User: A phenylalanine on a helix of dihydroneopterin aldolase lies amid the site that this minibinder covers with its strands.

Target: MGSLDEYFKCLSDRERAIFEGAISMGALFHQFTGTPVNQNTLESLKTAIEDSIRLQPSIEDVKVGINLDDAENEFGYVSLEGKMLDVKITSKFKNVKAIIRMKYIDRLKYPLIYVENIKEE

Starting binder: GILKVKVSAKPDPKKGTLVETWTFYDEDPYNDGEYVVINFYFKRKGDKLELKDITVERKRRKN

A model of the two together, with the target as the first chain:
């Protein structure tokens, strides 16, 4: 038992898949909010986020949407905020996949991180 | 999942810019050593900085 799995013995495969997806979404939010972005760099930043978070061994896929509506400026940039993000992370642990989302919910005025779906194969 | 991130920022004399670099690591010792480097390029324009480019590269560590 030389792997990190010993620290997660109390978790089922389902719980582990959810945990890995959720903590990776939290890391995404923590690391990338505040990042400079404008319309010219938007696609590069999406790719940077996706590629960076995919490094996690339990992360199967990361899809990032970024909405820069009134934030566009010809001569500047804005700081990435949670309200701009629409993210889907697919985690996989053994035969379990979890879909973790982050999306701004207008009535809550809050970028909610939540478990959208869990699939056991 | 835990990301390790290295951050640096320095002038790039060859490009006449300020470059902020983020390097993301995978902690799995049996991974193929893949890591990601993100560079943010700023150029001074008057009394403020202008974001000119963001690049991302996937790289592999040597043994």
């Amino acid at each position: 038992m030389g792997s990190l799995d010993e620290y997660f013995k109390c978790l089922s495969d389902r719980e582990r898949a959810i945990f890995e997806g959720a903590i990776s979404m939290g890391a995404l939010f923590h690391q990338f909010t505040g990042t400079p972005v404008n319309q010219n760099t938007l696609e590069s930043l999406k790719t940077a986020i996706e590629d960076s978070i995919r490094l996690q061994p339990s992360i199967e896929d990361v899809k990032v949407g970024i909405n820069l509506d009134d934030a566009e400026n010809e001569f500047g940039y804005v700081s990435l905020e949670g309200k701009m993000l629409d993210v889907k992370i697919t985690s996989k642990f053994k035969n379990v996949k979890a879909i973790i989302r982050m999306k701004y919910i207008d009535r809550l005025k809050y970028p909610l991180i939540y478990v959208e779906n869990i699939k056991e194969e | 999942g835990i990301l390790k991130v290295k951050v640096s920022a320095k002038p790039d004399p060859k490009k006449g810019t300020l470059v902020e670099t983020w390097t993301f690591y995978d902690e799995d010792p049996y991974n193929d050593g893949e890591y990601v480097v993100i560079n943010f390029y700023f150029k001074r324009k008057g009394d403020k900085l202008e974001l000119k480019d963001i690049t991302v590269e996937r790289k592999r560590r040597k043994n």

How should I read the comparisons?

Advisor: None of these binders has been made or assayed, so all structures and binding effects are predictions. Each candidate changes the incumbent, the best binder so far, and is compared with it.

User: What do Val36→Tyr and Ile54→Val do?

Advisor: Their predicted effect is negative. Binder Val36 originally rests on target Asp51 and Leu55, and binder Ile54 on target Thr41, Ser44 and Leu45. The candidate cannot be placed reliably, so its contacts are unknown.

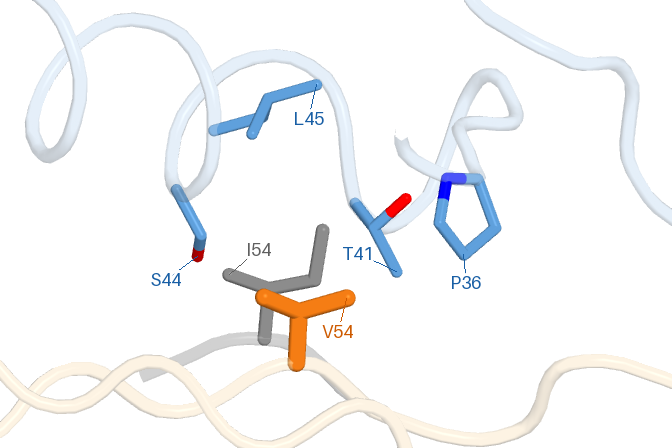
Ile54→Val, with the old side chain gray, the new one orange, and target Pro36, Thr41, Ser44 and Leu45 blue. In every panel, a dashed line is a polar contact in that particular model; only those that persist from model to model count as bonds in the text.

User: And Ile54→Tyr with Val56→Met?

Advisor: The predicted effect is negative. Both sit on the fourth strand, where binder Val56 meets target Thr47 and Ala48. Larger side chains might crowd that helix, but no dependable pose confirms it.

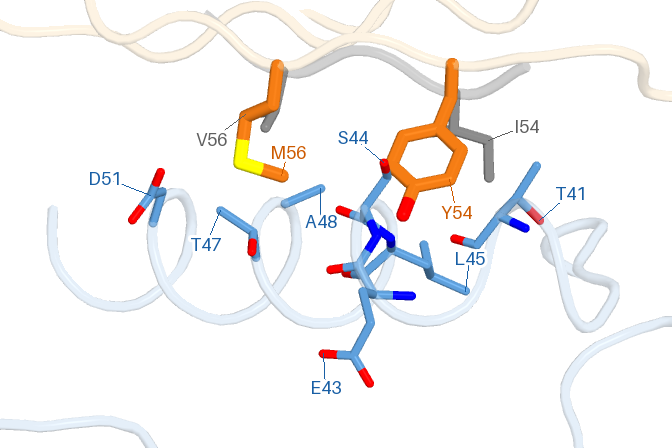
Ile54→Tyr and Val56→Met laid onto the earlier pose, beside target Thr41, Ser44, Thr47 and Ala48.

User: What about Val5→Tyr and Asp26→Tyr?

Advisor: The prediction is neutral. Binder Tyr5 keeps valine's contact with target Gln31 and adds a hydrogen bond, while binder Tyr26 settles against target Pro57, which aspartate only grazes. Extra contacts need not improve a design.

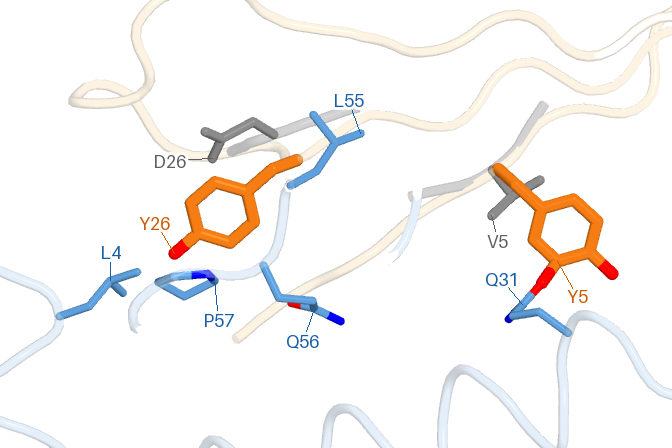
Asp26→Tyr and Val5→Tyr near target Gln31, Leu55 and Pro57.

User: How does Phe42→Trp fare?

Advisor: Its predicted effect is positive, making this the incumbent. On the third strand, binder Trp42 retains the contact with target Pro36 and also reaches target Tyr77; the larger ring plausibly bridges them better. Elsewhere, binder Lys48 gains contact with target Phe75, and binder Ile54 leaves target Leu45.

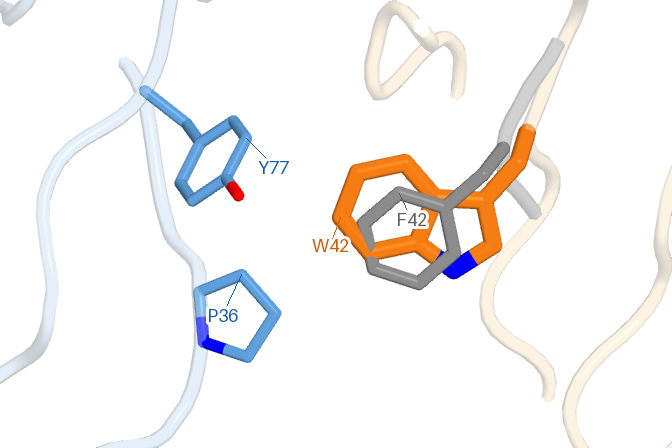
Phe42→Trp beside target Pro36 and Tyr77.

User: What about Ile2→Tyr with Pro11→Tyr?

Advisor: The pair has a positive predicted effect and carries forward. Contacts do not explain why: binder Tyr2, in a loop, only brushes target Phe8 and Gln56, and position 11 has no stable target contact before or after. Binder Arg58 even approaches the like-charged target Arg54.

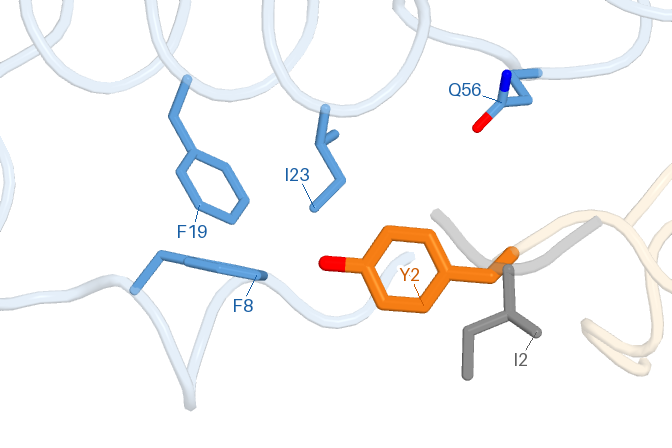
Ile2→Tyr near target Phe8, Phe19, Ile23 and Gln56.

User: And Tyr35→Lys with Ile54→Tyr?

Advisor: The predicted effect is strongly negative. In the incumbent, binder Tyr35 skims target Leu55, while binder Ile54 lies against target Thr41 and Ser44, with a backbone hydrogen bond to the serine. The candidate's placement is uncertain. Tyrosine at 54 is again suspect, but is not isolated.

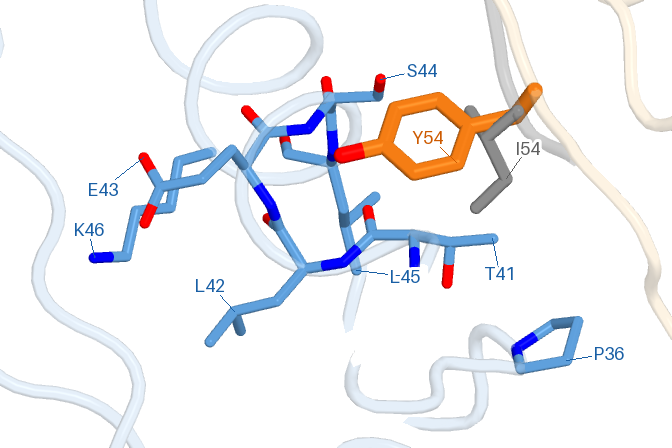
Ile54→Tyr laid onto the earlier pose, near target Thr41, Ser44 and Leu45.

User: What happens with Leu3→Tyr and Trp22→Leu?

Advisor: A large negative effect is predicted. Binder position 3 trades target Leu55 for Ala27 while staying against target Gln56. Binder Leu22 loses tryptophan's contacts with target Phe32 and Thr35. Either change could be responsible.

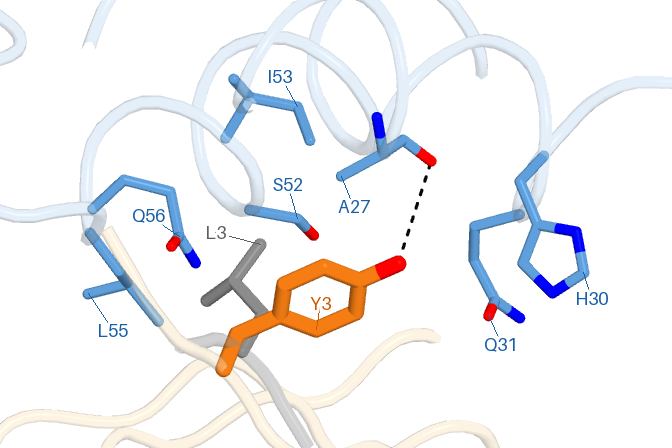
Leu3→Tyr among target Ala27, Gln31, Leu55 and Gln56.

User: And Asp26→Val with Glu34→Arg?

Advisor: The predicted effect is strongly positive, and both join the incumbent. Binder Val26 presses against target Leu55, which aspartate hardly reaches, and binder Arg34 keeps glutamate's contact with that leucine. Binder Leu3 gains a backbone hydrogen bond to target Gln56, and binder Pro29 and Tyr30 meet target Leu4. Removing carboxylates beside a hydrophobic residue may help, though neither change can be credited alone.

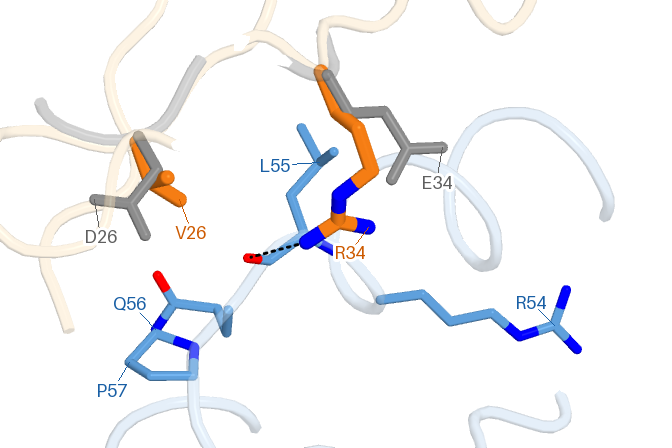
Asp26→Val and Glu34→Arg beside target Arg54, Leu55, Gln56 and Pro57.

User: What does Lys52→Gln do?

Advisor: It is predicted to be neutral, so the incumbent stays. Binder Lys52 only grazes target Thr41; the glutamine's new hydrogen bond to target Asn40 involves backbone, suggesting this side chain matters little.

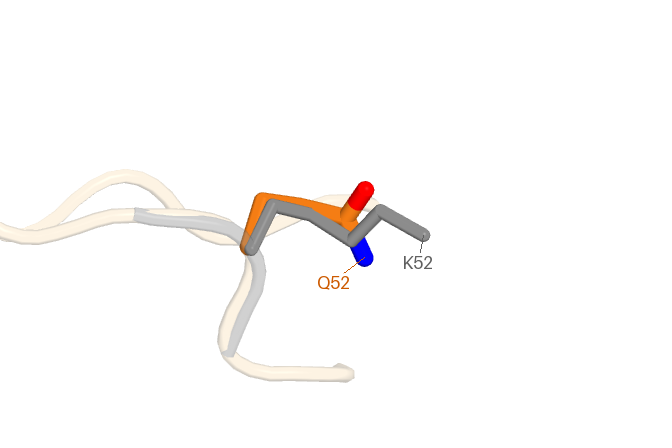
Lys52→Gln, with no target residue close enough to draw.

User: How about Trp22→Arg and Ile38→Val?

Advisor: Essentially no effect is predicted. Both binder positions lose target Phe32: Arg22 merely brushes target Thr35 and Pro36, and Val38 keeps target Ala48. Binder Leu3 gains contacts with target Gln31 and Ser52, perhaps compensating. Tryptophan at 22 thus appears replaceable here.

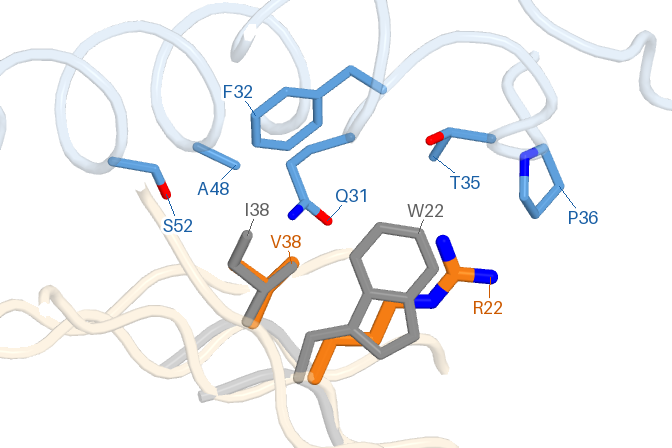
Trp22→Arg and Ile38→Val near target Phe32, Thr35, Pro36 and Ala48.

User: And Lys48→Gln with Arg58→His?

Advisor: Together they have a negative predicted effect. Binder Gln48 loses lysine's contact with target Phe75. Binder His58 stays against target Asp51 and adds a hydrogen bond, but a mostly uncharged histidine may suit that carboxylate less than arginine does.

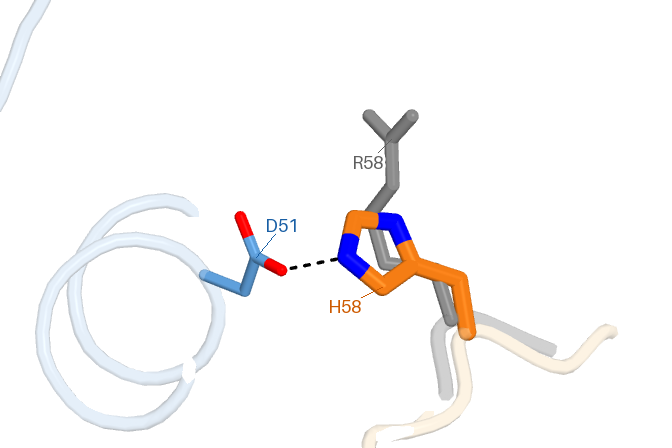
Arg58→His beside target Asp51.

User: What about Leu3→Lys and Val56→Leu?

Advisor: The prediction is strongly negative, with no trustworthy pose. Binder Leu3 normally touches target Leu55, and binder Val56 fits against target Thr47 and Ala48. Charge at the first site or bulk at the second could be at fault.

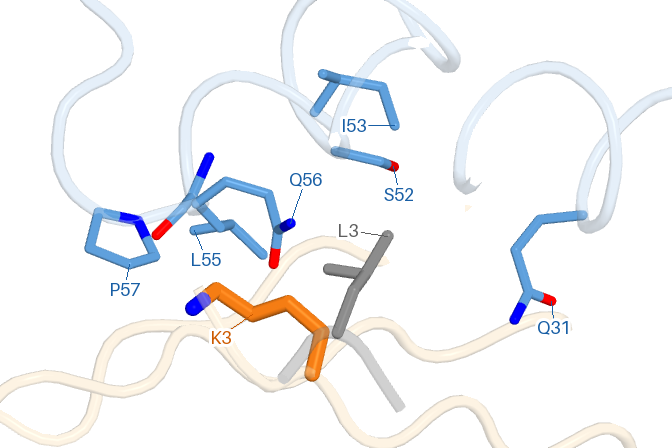
Leu3→Lys laid onto the earlier pose, near target Gln31, Leu55 and Gln56.

User: How do Tyr2→Trp and Asp53→Gln fare?

Advisor: Their predicted effect is negative. Before and after, binder position 2 only skims target Gln56, and position 53 target Thr41. Binder Arg34 gains a hydrogen bond to the backbone of target Arg54, so the contacts leave the decline unexplained.

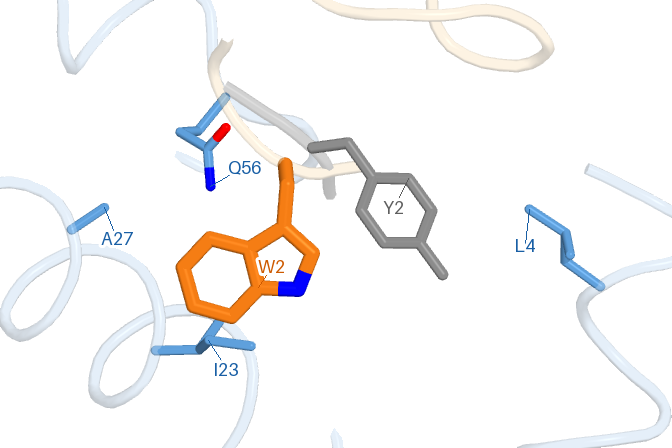
Tyr2→Trp near target Leu4, Ile23, Ala27 and Gln56.

User: And Lys48→Gln alone?

Advisor: The predicted effect is neutral. The contact with target Phe75 disappears again, so it seems dispensable. That points to Arg58→His as the costly member of the earlier pair.

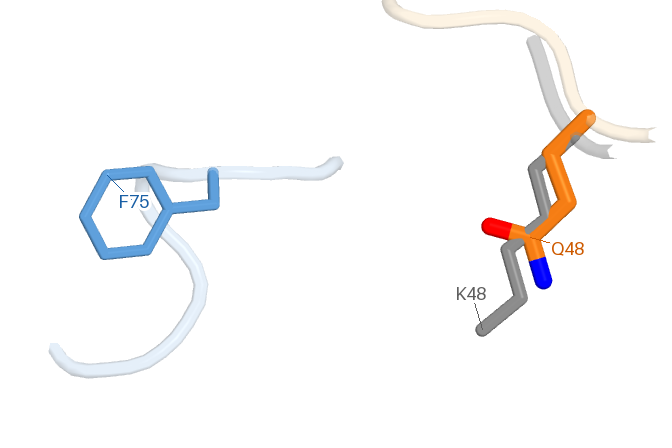
Lys48→Gln beside target Phe75.

User: What does Asp53→Pro do?

Advisor: A negative effect is predicted. Either residue hardly touches target Thr41, but with proline, binder Leu51 and Ile54 lose their backbone hydrogen bonds to target Asn38 and Ser44, respectively. Binder Trp22 also leaves target Phe32. Proline restricts the backbone and probably distorts the fourth strand.

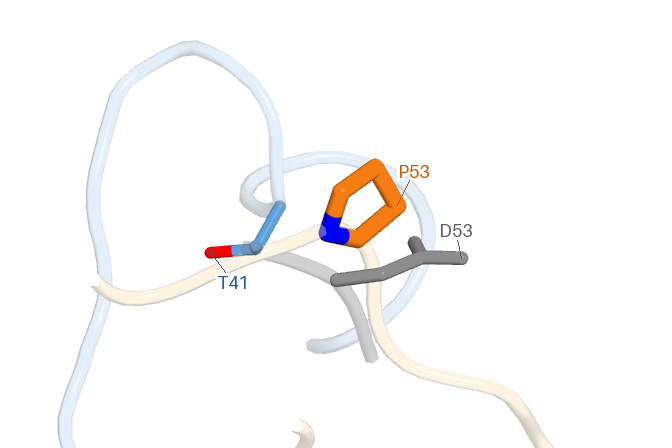
Asp53→Pro beside target Thr41.

User: How about Phe24→Met?

Advisor: It comes out neutral in the prediction. On the second strand, binder Met24 covers target Gln31, Phe32 and Ser52 as phenylalanine does, suggesting that hydrophobic coverage matters more than a ring.

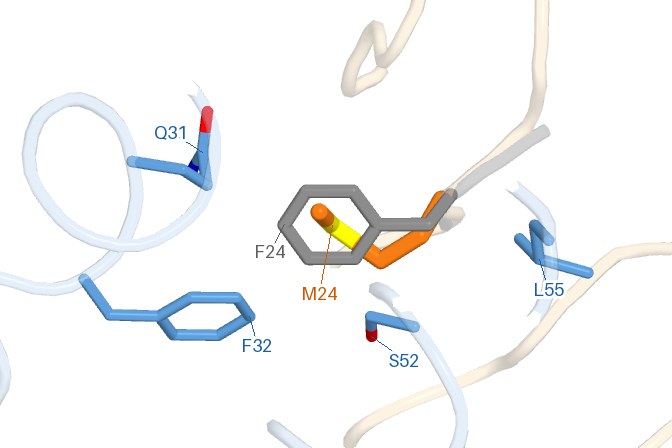
Phe24→Met among target Gln31, Phe32, Ser52 and Leu55.

User: And Ile38→Phe?

Advisor: Its predicted effect is strongly negative. Binder Ile38, on the third strand, sits against target Phe32 and Ala48; the new ring keeps the alanine but exchanges target Phe32 for Leu45. The neutral candidate with valine here also loses that phenylalanine, so excess bulk is a likelier cause than the lost contact.

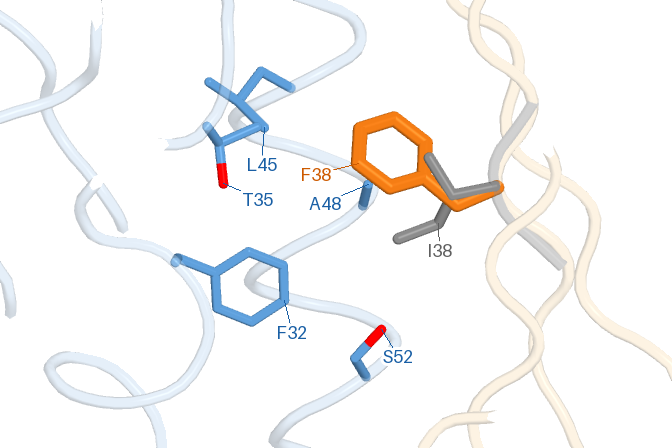
Ile38→Phe among target Phe32, Leu45 and Ala48.

User: Which design is best overall?

Advisor: The incumbent carrying Ile2→Tyr, Pro11→Tyr, Asp26→Val, Glu34→Arg and Phe42→Trp. Relative to the start, the predicted effect is strongly positive, and the interface is modelled with confidence.

Final binder: GYLKVKVSAKYDPKKGTLVETWTFYVEDPYNDGRYVVINFYWKRKGDKLELKDITVERKRRKN

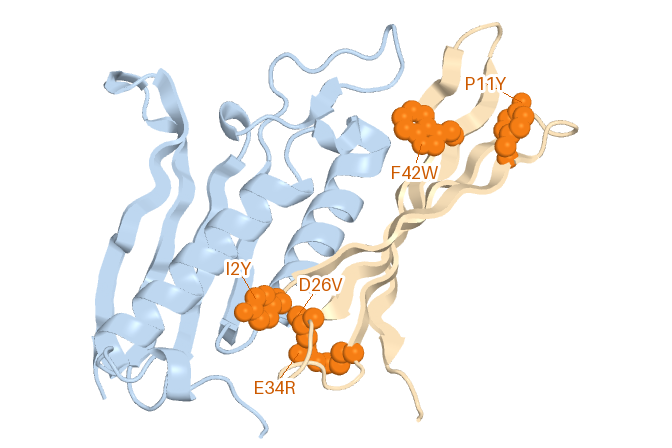
The final complex, with the target pale blue, the binder pale orange, and side chains that differ from the start as orange spheres.

User: What does this target want from a binder?

Advisor: The predictions favor a largely hydrophobic sheet face. Binder Trp22, Phe24 and Ile38 surround target Phe32, with methionine tolerated at 24. Binder Leu3, Val26, Arg34 and Val36 gather around target Leu55, where valine and arginine together are preferred to the acidic pair. Binder Phe40, Trp42 and Leu51 cover target Pro36, and the larger ring at 42 extends to target Tyr77.

Along the binder's fourth strand, they favor keeping the branched Ile54 and Val56, the backbone hydrogen bonds at 51 and 54, and arginine at 58 facing target Asp51. They argue against phenylalanine at 38, proline at 53 and probably histidine at 58. Larger residues at 36, 54 and 56, and tyrosine or lysine at 3, also look best avoided, though that evidence comes only from paired changes.